# Exploring a minibinder for a Treponema Panacea domain protein

The target is a Panacea domain-containing protein from Treponema.

Target sequence: MNAMTIAKYVINKCTLENCPVSNLQLQKILYYIQVAFLKELKYPCFDDPIEAWKFGPVVRSVYYEYSIFGGIPIERIYENIENCVSEKHKKIIDKVINQKKNLPPWALVSDTHEPGKAWSRTYNSQGSSAEIPMEDMRLYG

Starting binder: SIFAGLTDEQTRIVLERGLQRLREELGFDFAKDFDKESEDRLKVPENAYAAFVANEAAKMRAQ

In silico complex, binder last:
């Protein structure tokens, strides 16, 4: 799957649940979905690169699509997006969404910035915008 | 919700108007400046942006 499809699935679900997500919350949810797939299924949810930005892991194309919202929740509905994701994958994706959608922004930032986490390893060694290796995501989260 | 009662197209228009005002009044653009901003500097543009967008949304509803 591609990250934009998963992003639309997340946005649609959160909007329908009256808990729409901001762009930064969306990026964190995409990151945790990818980690969950790598750990539980041993393959990625999407092949799009995840980069280490100052405020956390980011999928560049998804970030720029929704950048016009700034920090304002993305209240969008995407009809038929649920048909693009298998029931097996929905189980993992929905679990991550339910765990992360209500966390305050500072909790999402501190979680990924912990020493030894994949974001921290890449950001501290290579700086902003460097791609986070999938193996680091699988091993260190 | 800031966007209550607006269509997706109206929401896009309101966001563009808010972003234009942010560029004009504060010289900031989230797509251009996000990766370079400190957390503290980002808070000020976000508060102003939310206020600009809320104002534009209210105007849109009044039409």
């Amino acid at each position: 799957m591609n990250a934009m499809t998963i992003a639309k699935y997340v946005i649609n679900k959160c909007t329908l649940e009256n808990c729409p997500v901001s762009n930064l919350q969306l990026q964190k949810i995409l990151y945790y979905i990818q980690v969950a797939f790598l750990k539980e299924l041993k393959y990625p949810c999407f092949d799009d690169p995840i980069e280490a930005w100052k405020f956390g892991p980011v999928v560049r194309s998804v970030y720029y699509e929704y950048s016009i919202f700034g920090g304002i929740p993305i209240e969008r509905i995407y009809e038929n997006i649920e048909n693009c994701v298998s029931e097996k994958h929905k189980k993992i994706i929905d679990k991550v969404i339910n765990q992360k959608k209500n966390l305050p922004p500072w909790a999402l930032v501190s979680d990924t910035h912990e020493p030894g986490k994949a974001w921290s390893r890449t950001y501290n060694s290579q700086g902003s915008s460097a791609e986070i290796p999938m193996e680091d995501m699988r091993l260190y989260g | 919700s800031i966007f209550a009662g607006l269509t997706d197209e109206q929401t896009r228009i309101v966001l563009e108007r808010g972003l234009q005002r942010l560029r004009e009044e504060l010289g900031f653009d989230f797509a251009k400046d996000f990766d370079k901003e400190s957390e503290d500097r980002l808070k000020v543009p976000e508060n102003a942006y939310a206020a600009f967008v809320a104002n534009e949304a209210a105007k849109m509803r009044a039409q």

All structures and outcomes here are computer predictions, with nothing measured in a lab.

## Helix 1 and the loop beside target K54

Does T11→I in the binder weaken or strengthen predicted binding? It strengthens it, and this variant becomes the baseline. Neither side chain at this helix 1 position holds a steady target contact. Elsewhere, binder D35 gains packing on target K54 while binder E39 loses target F55, so the benefit may be indirect.

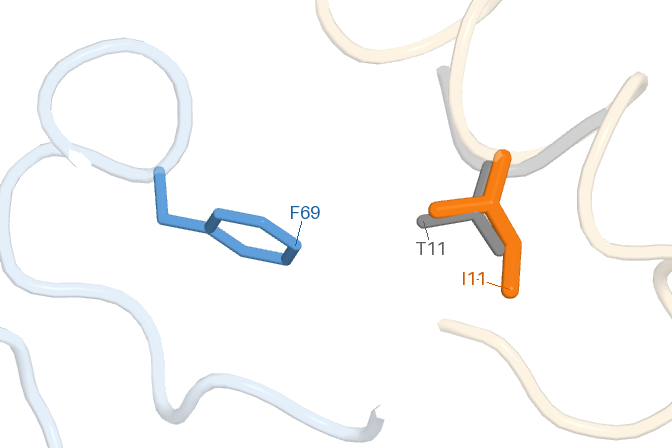
T11→I near target F69, with the old side chain gray, the new one orange and the target blue. Dashes in these pictures mark polar contacts in a single prediction; a bond that most other predictions lack is treated as absent in the text.

Should L15→V + A31→M + E37→Q be avoided? Yes, predicted binding drops sharply. In the baseline, helix 1's L15 rests on target I68 and F69, helix 2's A31 meets target Y64, and loop residue E37 grazes the target. The variant has no reliable docked position. Valine may be too short, or methionine too bulky.

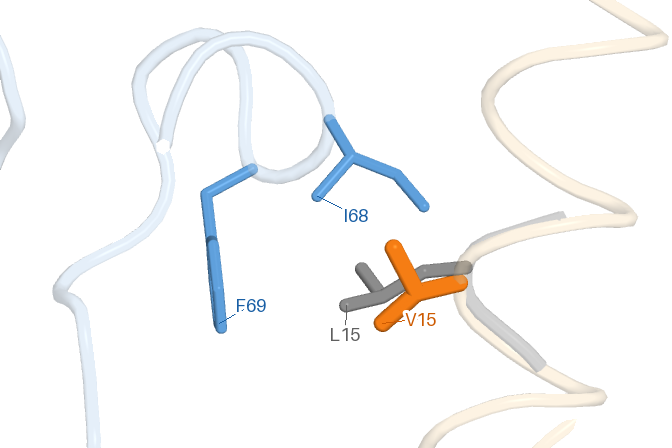
L15→V beside target I68 and F69, with the variant overlaid on the baseline's pose.

If you tried R12→Q + E37→A + R41→G, what would you anticipate? A large predicted improvement, giving a new baseline. Q12 hydrogen-bonds to target R76, which the like-charged arginine may have repelled. A37 makes a backbone hydrogen bond to target K54, which glutamate only brushed. Position 41 in helix 3 stays out of contact. The new bonds plausibly help, though no edit is tested alone.

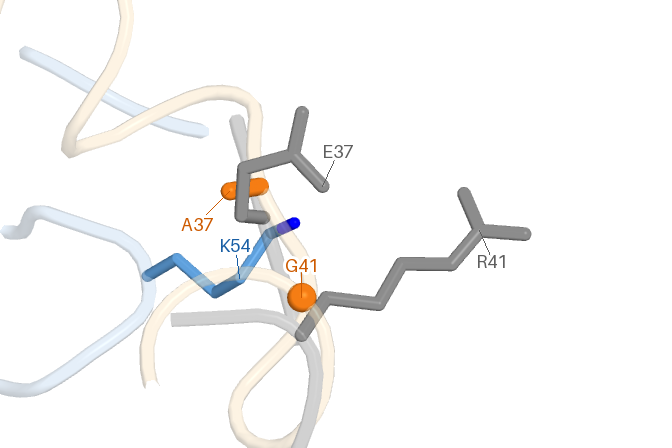
E37→A + R41→G, shown with target K54.

## The binder's aromatic and leucine contacts

Does V44→E + A48→V + Y49→H in helix 3 weaken or strengthen binding? Neither; the prediction is steady, and the baseline stays. Positions 44 and 48 make no lasting contact. Y49 hydrogen-bonds to the backbone of target I68 and packs against I68, F69, G70 and I72, while the smaller histidine keeps only F69. New packing by binder L19, E46 and A50 may compensate.

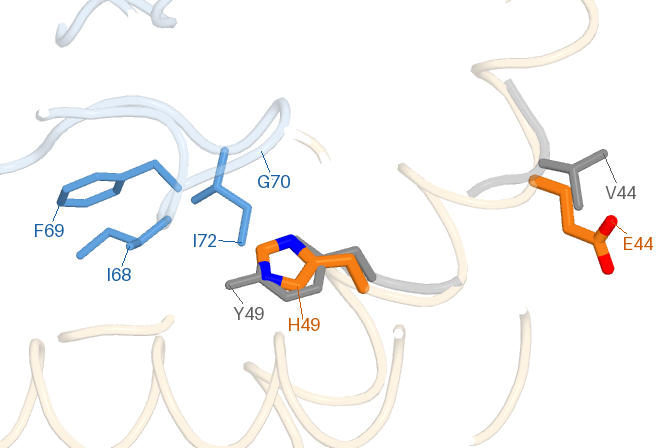
Y49→H + V44→E, shown with target I68, F69, G70 and I72.

Should F3→N + A31→V + F34→V be avoided? Yes, modelled binding falls steeply, with no dependable placement for the binder. F3, in the opening loop, normally covers target F69, I72 and E75. In helix 2, F34 meets target W53, F55 and Y63, and A31 meets target Y64. Removing both rings probably strips hydrophobic contact from two separate patches.

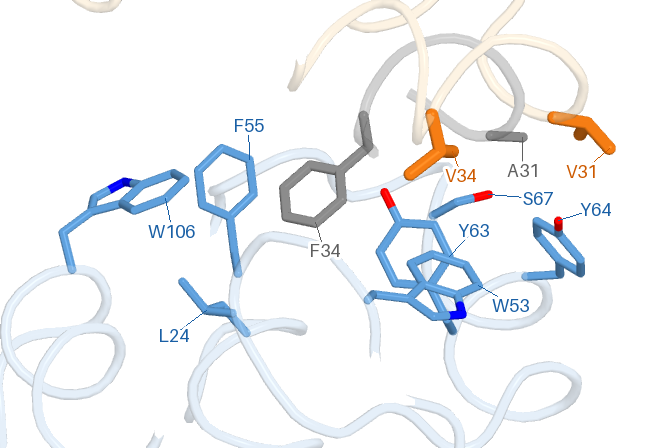
F34→V + A31→V overlaid on the baseline's pose, near target W53, F55, Y63 and Y64.

What would you expect from L15→K + S38→L + L42→Y? A large predicted decline, and the model cannot settle on a complex. Lysine brings a charge to where L15 lies against target I68 and F69. Tyrosine may crowd the spot where helix 3's L42 meets target F55 and W106. Loop residue S38 only skims the target in the baseline.

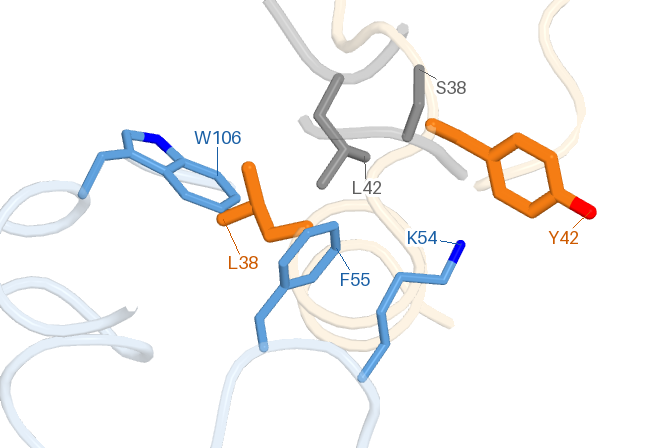
L42→Y + S38→L overlaid on the baseline's pose, beside target K54, F55 and W106.

Does I2→L + A31→D + K36→L weaken or strengthen predicted binding? It weakens it greatly, and the binder shifts. L2 still touches target I72, but the charged D31 loses target Y64. L36 trades a backbone hydrogen bond to target K54 for packing on target L24 and F55. Binder F34 leaves target W53 and F55, and binder F30 loses its backbone bond to target Y63, suggesting that helix 2 is unseated.

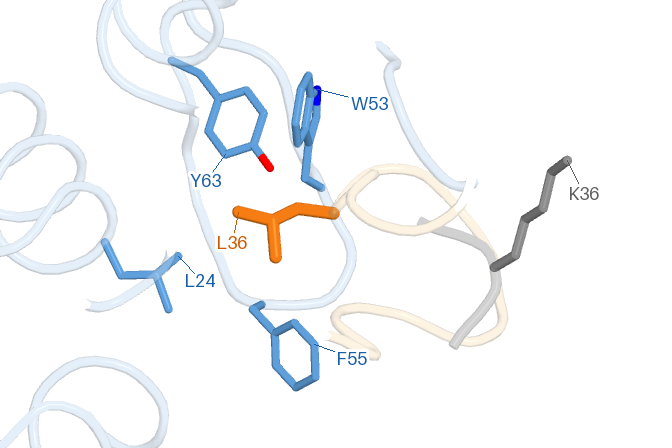
K36→L near target L24, W53, F55 and Y63, with the old binder overlaid on the new pose.

## Along helices 1 and 3

Should L19→A + E46→M + N55→D be avoided? No, predicted binding rises, and all three edits carry forward. M46 in helix 3 packs against target W106, which glutamate hardly reached. Position 19 grazes target I68 either way, and position 55 has no steady contact. Methionine's nonpolar chain suits an aromatic ring, making it a plausible but unproven source of the gain.

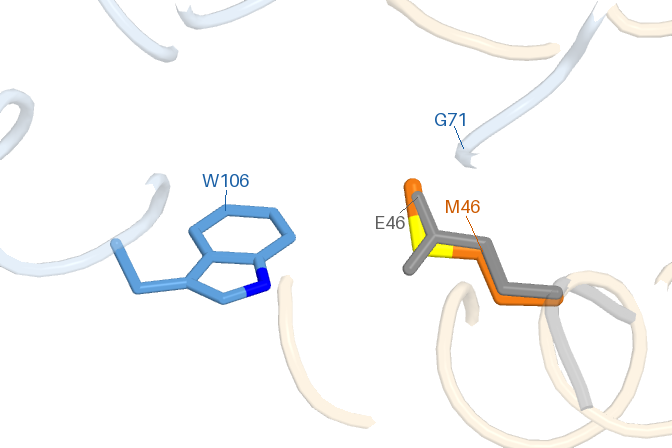
E46→M beside target G71 and W106.

If you tried A19→K, what would you anticipate? Essentially no predicted change, so alanine stays. Lysine's long stem packs on target I68, which alanine only brushes. An added contact at this helix 1 position need not bring a benefit.

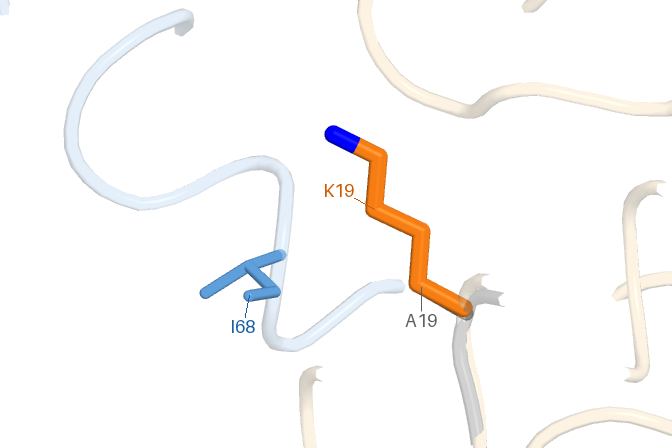
A19→K beside target I68.

Does E25→K + P45→A + N47→A weaken or strengthen modelled binding? It strengthens it, making this the baseline. None of these positions holds a target contact before or after. Binder K43 now packs on target W106, while binder M46 moves from W106 to target G71. Alanine favors helices more than proline or asparagine does, so helix 3 may be better formed.

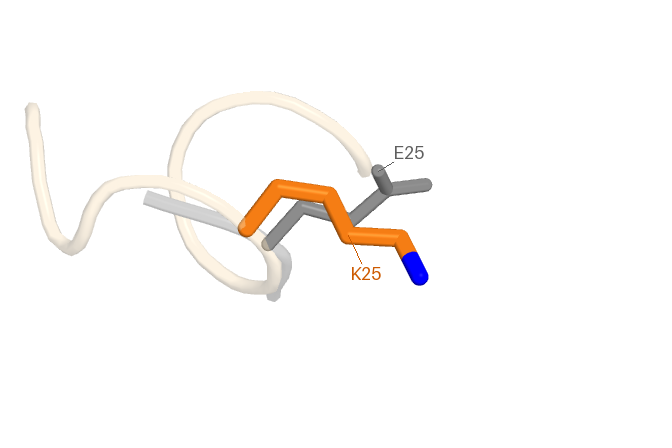
E25→K, with no target residue close enough to draw.

## Helix 2 and its neighbours

Should E16→Q + F30→P + A31→S be avoided? Yes, predicted binding drops heavily. P30 keeps the backbone hydrogen bond to target Y63 but lacks the ring's packing on target S67 and G70. S31 only grazes target Y64, and Q16 loses a faint touch on target I68. Binder I2 and Q12 also lose their contacts. Lost packing and proline's strain on helix 2 could both contribute.

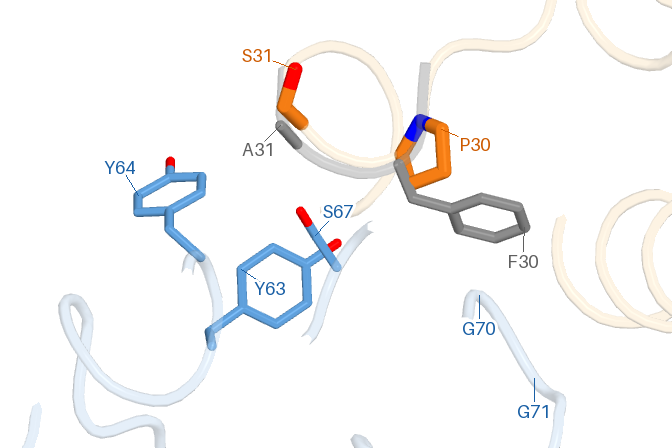
F30→P + A31→S beside target Y63, Y64, S67 and G70.

What would you expect from K36→N? About the same predicted binding, leaving the baseline in place. Both polar residues make only glancing contact with target K54, so this helix 2 position appears not to need its charge.

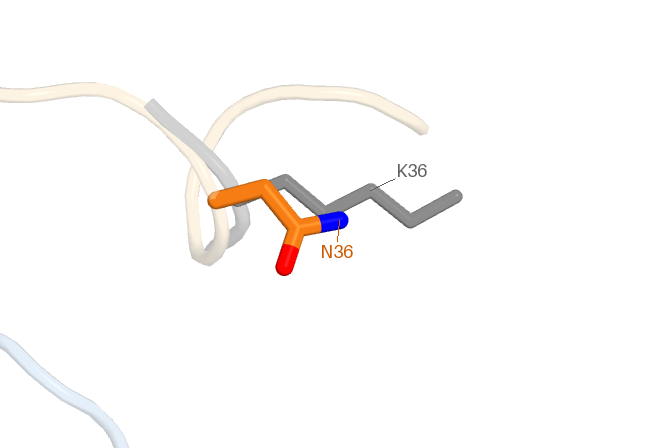
K36→N, with no target residue near enough to be shown.

Does A31→E + D35→Y + E39→L weaken or strengthen predicted binding? It weakens it. E31 still meets target Y64, and L39 keeps glutamate's packing on target F55 and W106. Y35 stays against target W53 but loses aspartate's hydrogen bonds to target S128 and the K54 backbone. Those bonds are the likeliest cost, as a bulky ring cannot easily mimic a short carboxylate.

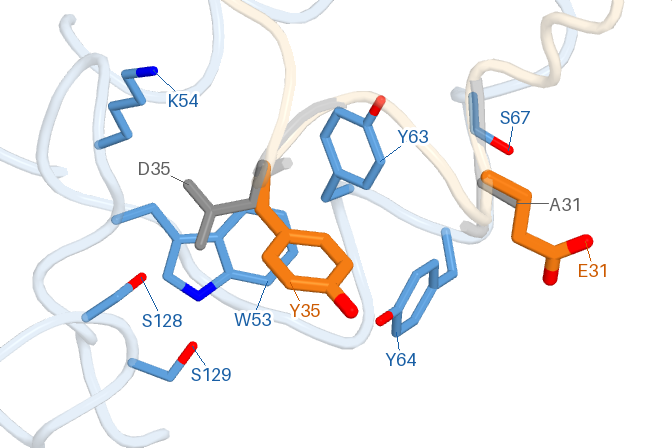
D35→Y + A31→E, shown with target W53, K54, Y64 and S128.

Should K25→E + F34→A + A37→E be avoided? Yes, computed binding declines. A34 reaches target Y63 but not W53 or F55, and E37 gives up the backbone bond to target K54. Position 25 remains out of contact. Binder D35 rearranges its hydrogen bonds and binder Q12 loses target R76. The missing ring probably matters, though two earlier edits are also undone.

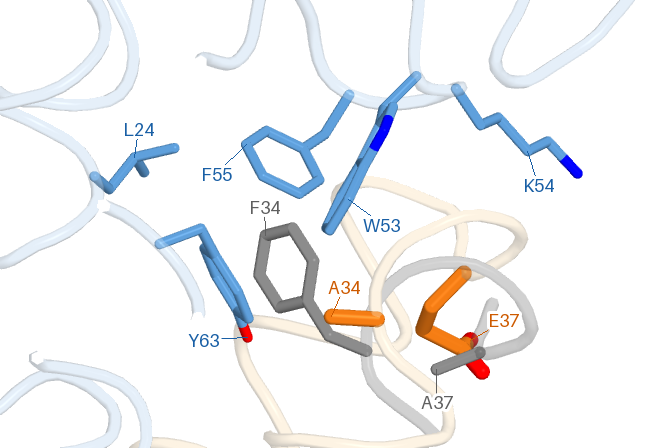
F34→A + A37→E near target W53, K54, F55 and Y63.

## Around target F69 to I72

If you tried I2→N + M46→Q + A50→W, what would you anticipate? A steep predicted decline, with no trustworthy binding position. Polar side chains replace I2, which lies on target I72, and M46, which lies on target G71. In helix 3, A50 sits just at the edge of target I72, where tryptophan may not fit.

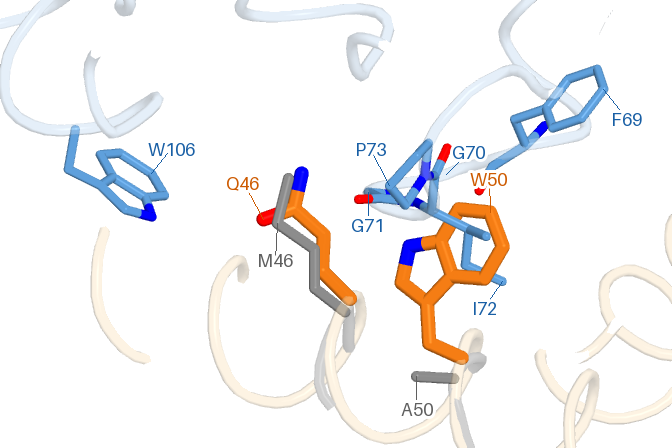
M46→Q + A50→W overlaid on the baseline's pose, near target G71, I72 and W106.

Does F30→L weaken or strengthen predicted binding? It weakens it. Leucine keeps the backbone bond to target Y63 but packs on target I68 instead of S67 and G70, and binder L42 loses target W106. This lone edit suggests that a flat ring fits against those small target residues better than a branched chain does.

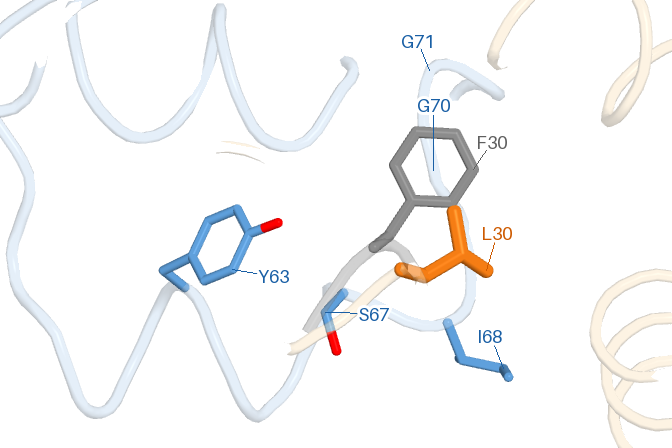
F30→L beside target Y63, S67, I68 and G70.

Should F3→W + F30→G + D35→M be avoided? Yes, predicted binding is far weaker, and the binder docks differently. W3 moves from target F69, I72 and E75 to target R60 and Y64, while G30 holds no contact. M35 leaves target W53, K54 and S128 for target F69, I72 and R76. Changing three contact residues together probably removes what sets the orientation.

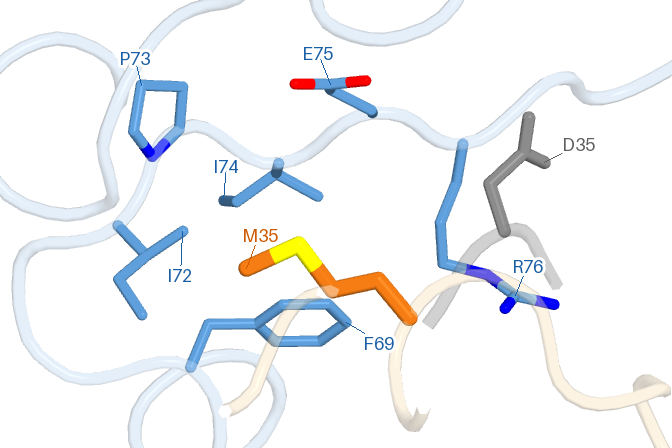
D35→M near target F69, I72 and R76, with the old binder overlaid on the new pose.

## The whole interface

The best design carries T11→I + R12→Q + L19→A + E25→K + E37→A + R41→G + P45→A + E46→M + N47→A + N55→D. It is predicted to bind far better than the start, with a confidently modelled interface.

Final binder: SIFAGLTDEQIQIVLERGAQRLREKLGFDFAKDFDKASEDGLKVAMAAYAAFVADEAAKMRAQ

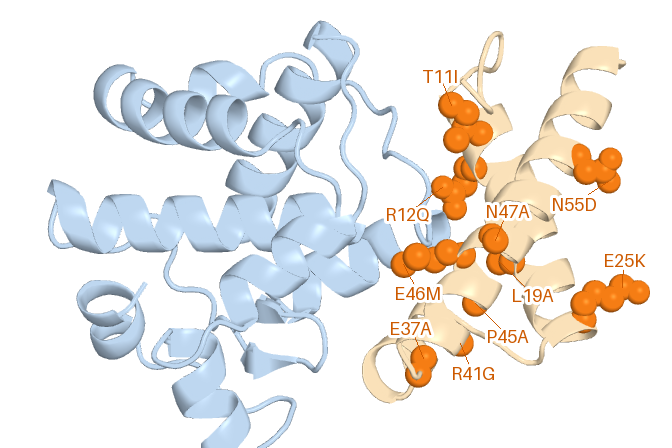
The final complex, with the target pale blue, the binder pale orange and changed side chains as orange spheres.

What does this target want from a binder? The predictions favor nonpolar cover for target I68, F69 and I72, supplied by binder I2, F3, L15, Y49 and V53, although one variant tolerates histidine at 49. They favor binder F30 against target S67 and G70, F34 against target W53, F55 and Y63, and L42 against target F55 and W106. A small binder A31 appears to suit target Y64, and M46 lies on target G71.

The favored hydrogen bonds run from binder Q12 to target R76, from D35 to target K54 and S128, and from A37's backbone to target K54. Binder positions 19 and 36 allow some variation.

The predictions argue against shrinking the phenylalanines, putting polar groups at binder positions 2 or 15, replacing D35 with a large hydrophobic residue, or adding bulk at 31, 42 or 50. Of these warnings, only the one for F30 rests on an edit tested alone.